# A nanobody against a PadR regulator, one round at a time

The target was a PadR family transcriptional regulator from the Terrabacteria group, or possibly one domain of it. The site spanned several helices, neighbouring strands and the adjoining loops.

Target sequence: MNTISSDVIRGYIDTIILFLLLNGPSYGYAISKEIREKSDDKYVIKETTLYSAFSRMQKNGYIQSYAGQAENGKKRTYYTITDEGRRHYRDKCEEWVLTKDVIERFITEE

Starting nanobody: QVQLQESGGGLVQAGGSLRLSCAASGYPVSLLPTGWYRQAPGKEREFVAAILKDGLLIYADSVKGRFTISRDNAKNTVYLQMNSLKPEDTAVYYCAATRMLRGRPVEYWGQGTQVTVSS

Structure prediction before any mutation:
């Protein structure tokens, strides 16, 4: 299986995006590209999924958006991670360690 | 190890100007996304301005037209020129930079410099 199923990744989409925003402000296309590249093409996020995640994280206070310009002069929305977003990212990293430990007790490899 | 040190804060009357400096050591600031954040008493720290890796400048809506971020690579220093200051700009201003080390984002923060704008 060369790509991760959307059901499996769904609980971690916000965490993945917050990880990327720790490297400074970014925008939708750049984030989508980086997700594909860093996952070695195993996960390609759909545009609708990405912008739904932005909306949810803005509502929850994990990110903020700002208007800016691309190099070609067109308007572009940039996102920055907030302090609450940083806390949420750390909490989800800790949650993943526990999740992995629990699940591995029931899954047989080979 | 990136170290960041802010300076240039102080007390200023409304309508006045200040220039904040963020001196970096341990790594070229030209290679890092670098930005300014501020925290007013009783509030969460908020974004002010940033220089992205490609050199693009981003400003929070509340400071556009009044603040200018810039970088002097020879001095390894990032600046925030603050004009037309208002009492609501009163905050501790922090410089921050992010470096990717072995696939992990590592954030570096300065100690902060106080800016107080009197009416």
């Amino acid at each position: 299986m060369n790509t991760i199923s959307s059901d499996v990744i769904r609980g971690y989409i916000d965490t993945i995006i917050l990880f990327l925003l720790l490297n400074g402000p970014s925008y939708g296309y750049a984030i989508s590209k980086e997700i594909r590249e860093k996952s070695d093409d195993k996960y390609v996020i759909k545009e609708t999924t990405l912008y739904s995640a932005f909306s949810r994280m803005q509502k929850n206070g994990y990110i903020q958006s700002y208007a800016g310009q691309a190099e070609n002069g067109k308007k572009r929305t940039y996102y920055t991670i907030t302090d609450e977003g940083r806390r949420h990212y750390r909490d989800k990293c800790e949650e993943w360690v526990l999740t992995k430990d629990v699940i591995e007790r029931f899954i047989t490899e080979e | 190890q990136v170290q960041l040190q802010e300076s240039g804060g102080g007390l200023v009357q409304a309508g006045g100007s200040l220039r904040l400096s963020c001196a970096a050591s341990g790594y070229p600031v030209s290679l890092l996304p670098t930005g300014w954040y501020r925290q007013a008493p009783g509030k969460e720290r908020e974004f002010v301005a940033a220089i992205l890796k490609d050199g693009l400048l981003i400003y929070a809506d509340s400071v556009k037209g009044r603040f200018t971020i810039s970088r002097d690579n020879a001095k390894n220093t990032v600046y925030l020129q603050m004009n037309s200051l208002k009492p609501e700009d009163t905050a501790v201003y922090y410089c921050a930079a992010t470096r990717m080390l072995r696939g992990r984002p590592v954030e570096y923060w300065g100690q902060g410099t106080q800016v107080t704008v009197s009416s």

All structures and binding effects described here were predicted by computation, not measured. Numbering runs sequentially along each chain and follows no antibody scheme.

At the start, the binder's CDR3 lay against target F19, L22 and N23, and its CDR2 covered target P25 and Y78. Binder F47 rested on target P25, Y66 and T80, while binder R45 and E107 formed salt bridges with target D83 and R86, respectively. Each round made substitutions in the running best nanobody.

## CDR3 and the helix ending at target N23

Round 1 tested T98S. The threonine had touched target L22 and N23 and hydrogen-bonded to the L22 backbone. From what the model said, the substitution likely enhanced binding greatly, and it was carried forward.

The serine bonded instead to both the backbone and side chain of target N23, and the backbone of binder R99 also bonded to N23. Removing a methyl group probably let the loop settle against this polar spot. The gain came despite binder R45 approaching the like-charged target R86.

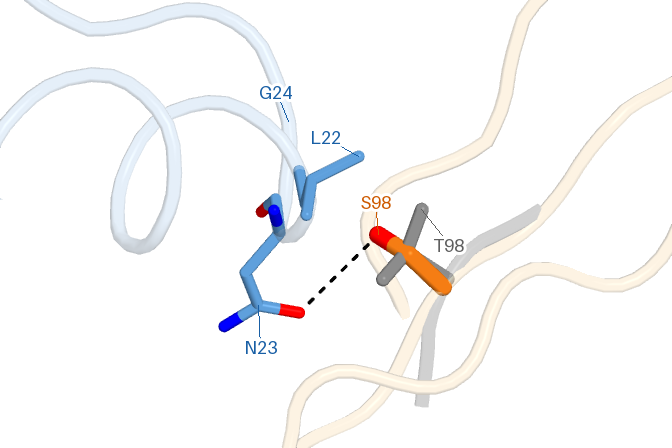
T98S beside target L22, N23 and G24, with the old side chain gray, the new one orange and target residues blue. Dashes in these pictures mark polar contacts in a single prediction; the discussion ignores those that don't recur across predictions.

Round 2 tested S98I+M100L, replacing that serine and a methionine lying against target F19 and N23. In silico, affinity declined sharply relative to the running best. No reliable pose emerged. Isoleucine adds bulk and lacks serine's hydroxyl, a plausible cause, although M100L may have contributed.

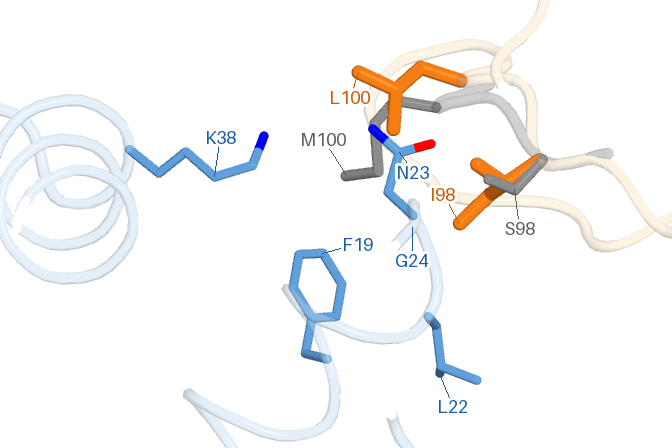
S98I+M100L overlaid on the earlier pose, near target F19, L22 and N23.

Round 3 tested R99Q+P105L. The arginine had bonded to target N23 through its backbone, and the proline had rested on target F19 and L22. Introduced into the running best, the pair produced a large predicted loss in binding. The variant could not be placed confidently. Losing proline's rigid ring may have loosened CDR3, but neither substitution was tested alone.

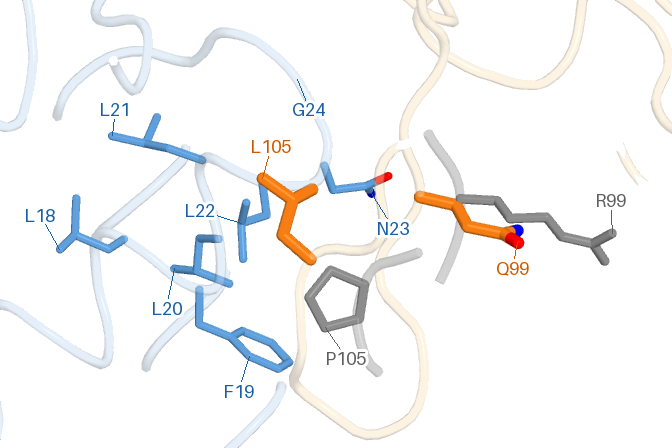
R99Q+P105L overlaid on the earlier pose, near target F19, L22 and N23.

## Contacts along CDR2 and CDR3

Round 4 tested L56Q+R104M. The leucine had leaned on target Y78, while the arginine only grazed target F19. According to the model, the pair likely diminished binding greatly. With no dependable pose, the cause stayed open, though a long polar glutamine may have suited the aromatic ring poorly.

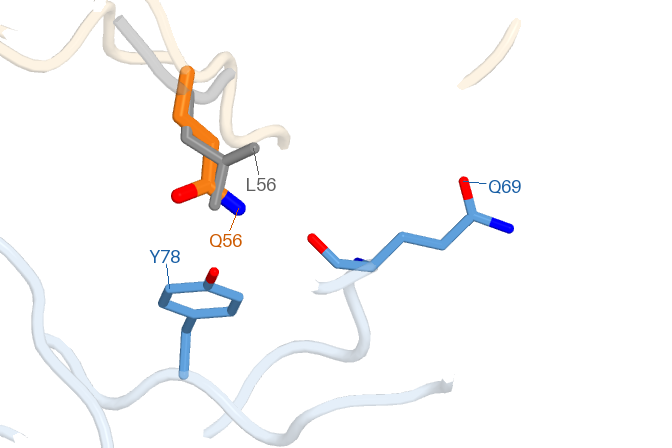
L56Q overlaid on the earlier pose, near target Q69 and Y78.

Round 5 tested Y59R+G103A, at residues that only brushed target Y66 and F19, respectively. Computed affinity fell far below that of the running best. The binding geometry was uncertain, and such light contacts did not explain the loss. Either substitution might have altered the binder's own shape.

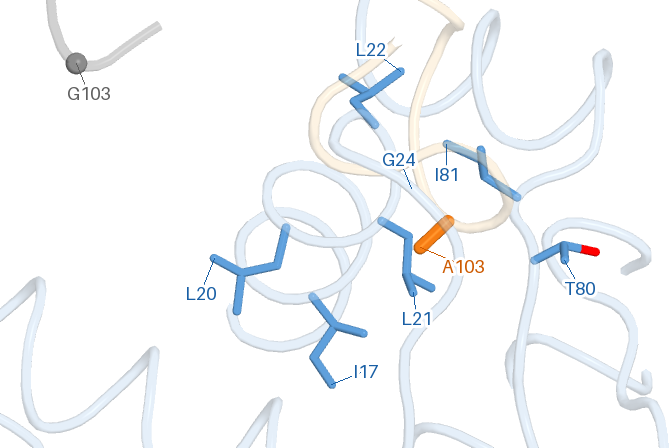
G103A overlaid on the earlier pose, with target residues including L20, L21 and L22.

Round 6 tested R99V, at the residue whose backbone bonded to target N23. In the running best, it produced a predicted loss in binding and was set aside. Valine scarcely reached N23, and binder S98 lost its bond to that side chain while gaining one to the target L22 backbone. A β-branched residue may have shifted the loop.

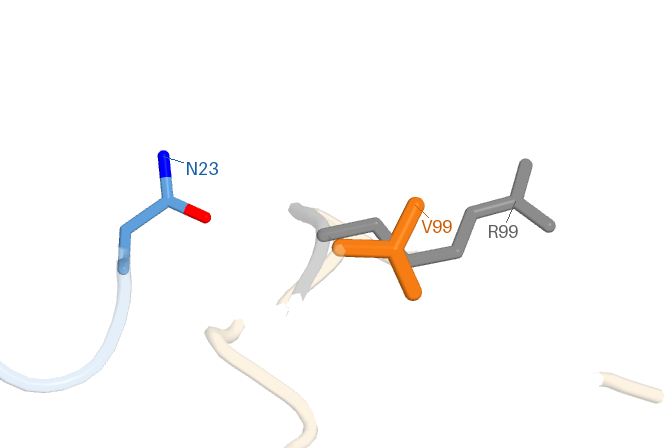
R99V beside target N23.

Round 7 tested L56T+R99V, replacing the leucine on target Y78 and the arginine bonded to target N23. The model indicated that the pair likely enhanced binding, and it became the running best.

The threonine kept contact with Y78 and added target G68, Q69 and A70. Binder L57 formed a backbone-to-backbone hydrogen bond with Q69, and binder I58 reached target Y66. Binder A50 and K64 lost their contacts with target P25 and A67, and the valine behaved as before. Because R99V alone had been unfavorable, the credit pointed to L56T. Its shorter side chain probably let CDR2 draw alongside the target strand.

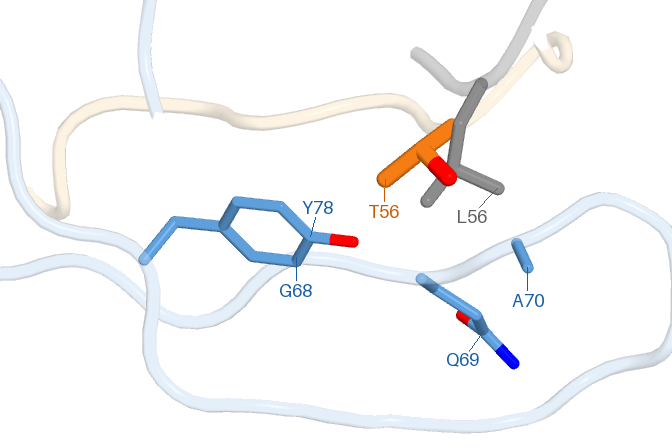
L56T beside target G68, Q69, A70 and Y78.

## The edges of the site

Round 8 tested M100Y, where the methionine now rested on target N23 alone. In silico, affinity was on par with the running best, so methionine stayed. Tyrosine added contacts with target F19 and K38 and a hydrogen bond to target E34, while binder P33 left target G24. The cost of stripping water from polar groups may have offset the new contacts.

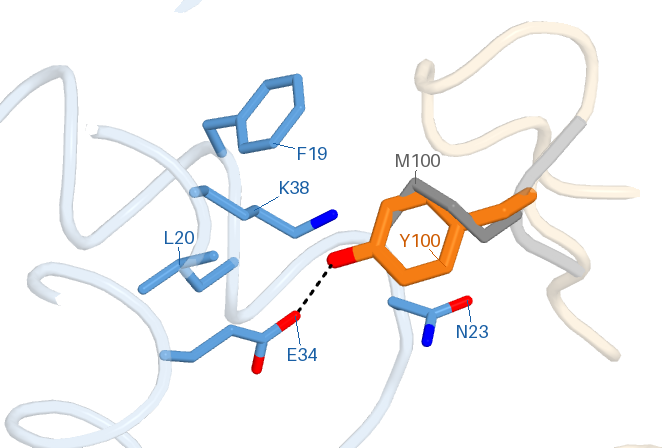
M100Y beside target F19, N23, E34 and K38.

Round 9 tested D54S, at a CDR2 aspartate that only grazed target E71. Introduced into the running best, it produced a large predicted loss in binding. Serine grazed E71 too, so the contacts did not explain the result. The aspartate may have supported the CDR2 turn from within.

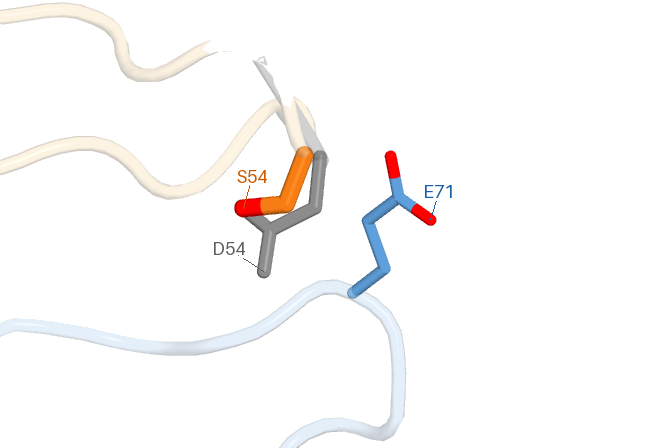
D54S beside target E71.

Round 10 tested V99Y, where the valine scarcely met target N23. From what the model said, it likely had no effect on binding, and it was not kept. The tyrosine's backbone bonded to N23, and binder S98 gained bonds to the target N23 and G24 backbones. The ring itself found no partner, which may explain why its bulk added nothing.

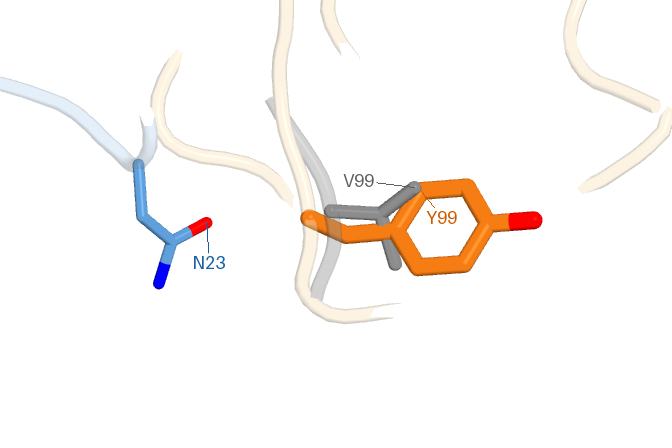
V99Y beside target N23.

Round 11 tested M100W+V106T. The methionine had touched target N23, and the valine had no lasting target contact. Computed affinity roughly matched the running best, which stood. Tryptophan reached target F19, N23 and K38, while the threonine stayed out of contact. As in round 8, extra aromatic surface here seemed to offer little.

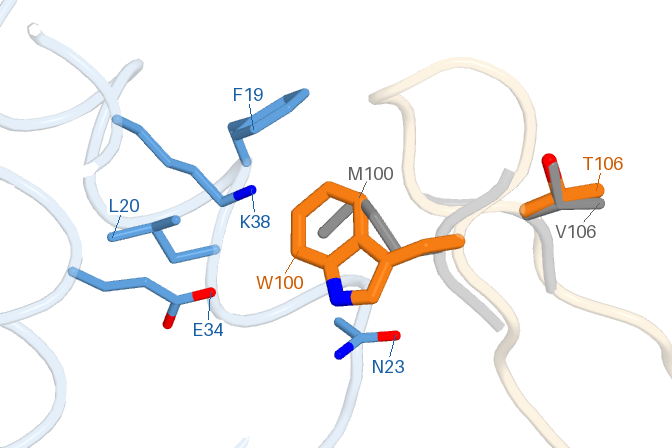
M100W+V106T with target F19, N23, E34 and K38.

## The turn at target N23, G24 and P25

Round 12 tested P33E+L52Y. The CDR1 proline had lain against target G24, and the leucine against target P25 and Y78. Together they produced a large predicted loss in binding. No trustworthy pose was found. Burying a charge beside the turn or crowding the hydrophobic patch could each have been responsible.

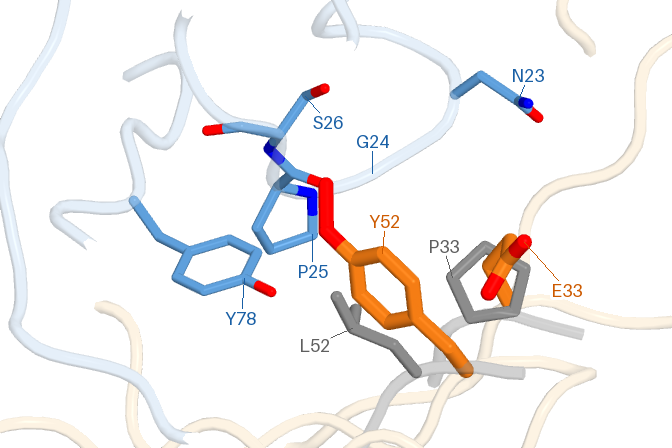
P33E+L52Y overlaid on the earlier pose, near target G24, P25 and Y78.

Round 13 tested P33N+V99A, replacing the proline on target G24 and the valine that skimmed target N23. The model suggested that the pair likely enhanced binding, and both were carried forward.

The asparagine hydrogen-bonded to the target N23 backbone, and the alanine's backbone also bonded to N23. Binder S98 exchanged its bond to target L22 for bonds to the N23 side chain and the N23 and G24 backbones. Compact, uncharged residues probably fitted this polar turn well, although this round alone could not divide the credit.

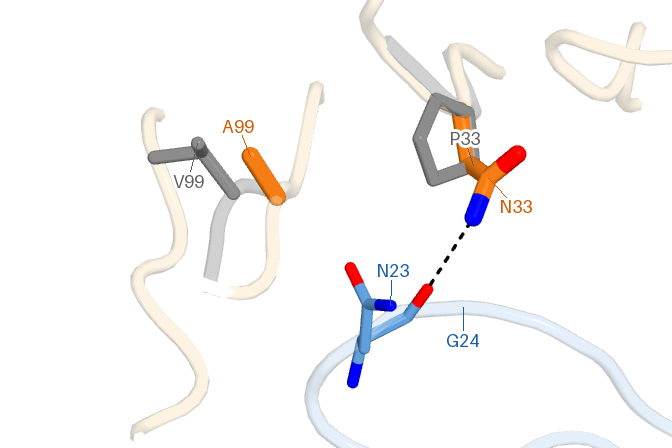
P33N+V99A beside target N23 and G24.

Round 14 tested K53R+A99V. The lysine had no steady partner on the target, and the alanine's backbone bonded to target N23. In silico, affinity was level with the running best, which was retained. Arginine found no partner either. Valine kept the backbone bond, while binder S98 lost its bond to the N23 side chain at no evident cost. Unless K53R masked a loss, this suggested that P33N had supplied most of the previous gain.

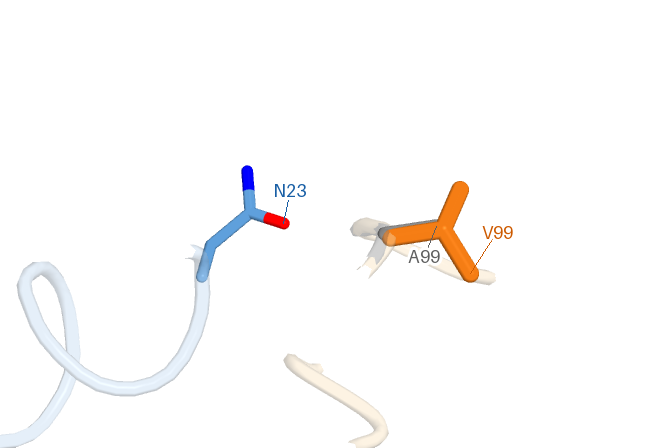
A99V beside target N23.

## CDR2 and the target strands

Round 15 tested I58L+G103L. The isoleucine had nestled among target P25, Y66, G68 and Y78, and the glycine's backbone bonded to target K38. In the running best, the pair produced a predicted loss in binding.

Binder L58 kept only P25 and Y78, L103 merely brushed target F19 and K38, and S98 lost its bond to the target N23 side chain. Either isoleucine's branching or glycine's flexibility could have mattered.

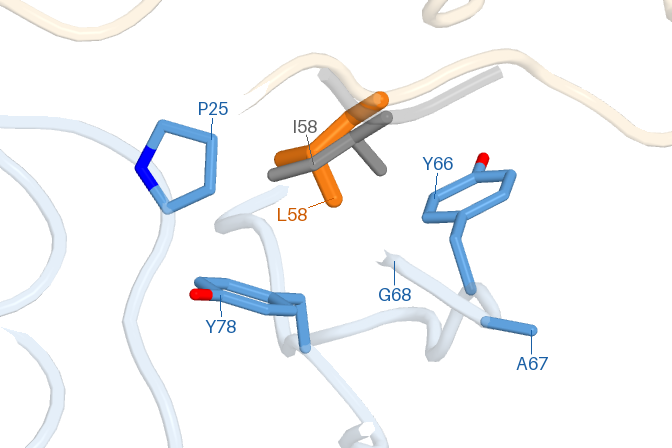
I58L beside target P25, Y66, G68 and Y78.

Round 16 tested L57Y+I58Y, replacing that same isoleucine and the leucine whose backbone paired with target Q69. By the model's account, the pair likely diminished binding greatly.

Binder Y57 lost the backbone pairing, and Y58 touched only target P25 and Y78. Binder L52 left both of those residues, although binder A50 regained P25. The adjacent rings probably pushed CDR2 away from the strand.

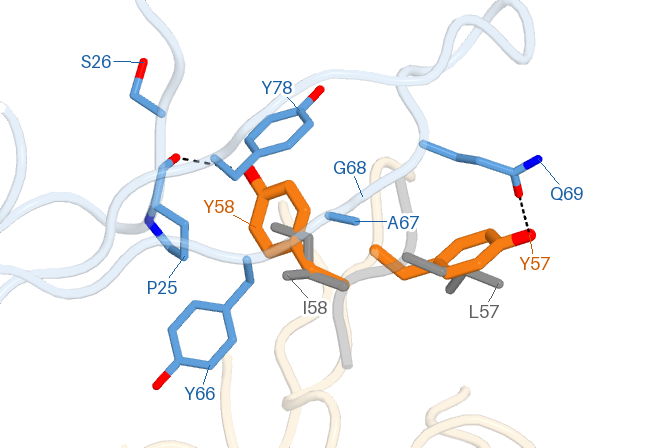
L57Y+I58Y beside target P25, Y66, Q69 and Y78.

## The whole interface

The best design came from round 13. It carried P33N+L56T+T98S+R99A relative to the start and was predicted to bind far better, with a confidently modelled interface.

Final nanobody: QVQLQESGGGLVQAGGSLRLSCAASGYPVSLLNTGWYRQAPGKEREFVAAILKDGTLIYADSVKGRFTISRDNAKNTVYLQMNSLKPEDTAVYYCAASAMLRGRPVEYWGQGTQVTVSS

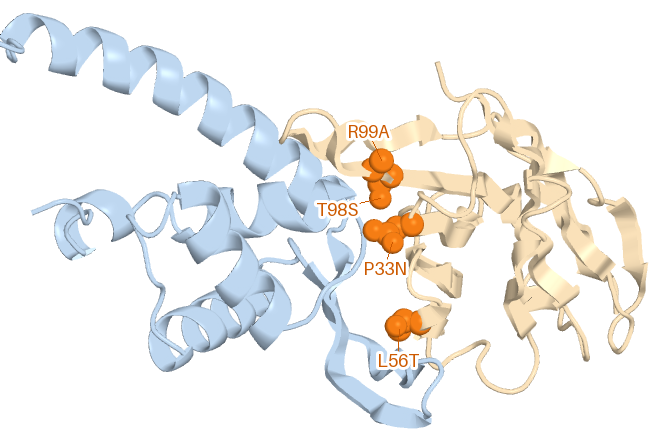
The final complex, with the target pale blue, the binder pale orange and side chains that differ from the start as orange spheres.

The predictions favored compact, neutral hydrogen-bonding residues around target N23 and G24: serine at binder position 98 and probably asparagine at 33. Along the target strands, they favored a short threonine at 56, backbone pairing at 57, and aliphatic L52 and I58 against target P25 and Y78. Binder F47 and P105 supplied further packing, and R45 and E107 supplied salt bridges, though none of these was tested alone.

The predictions also favored keeping binder D54 and, less certainly, G103, despite their modest contacts. Aromatic residues at 99 or 100 brought no gain. The changes to avoid, each seen only in paired substitutions, were a bulky nonpolar residue at 98, a negative charge at 33, and large rings at 52, 57 or 58.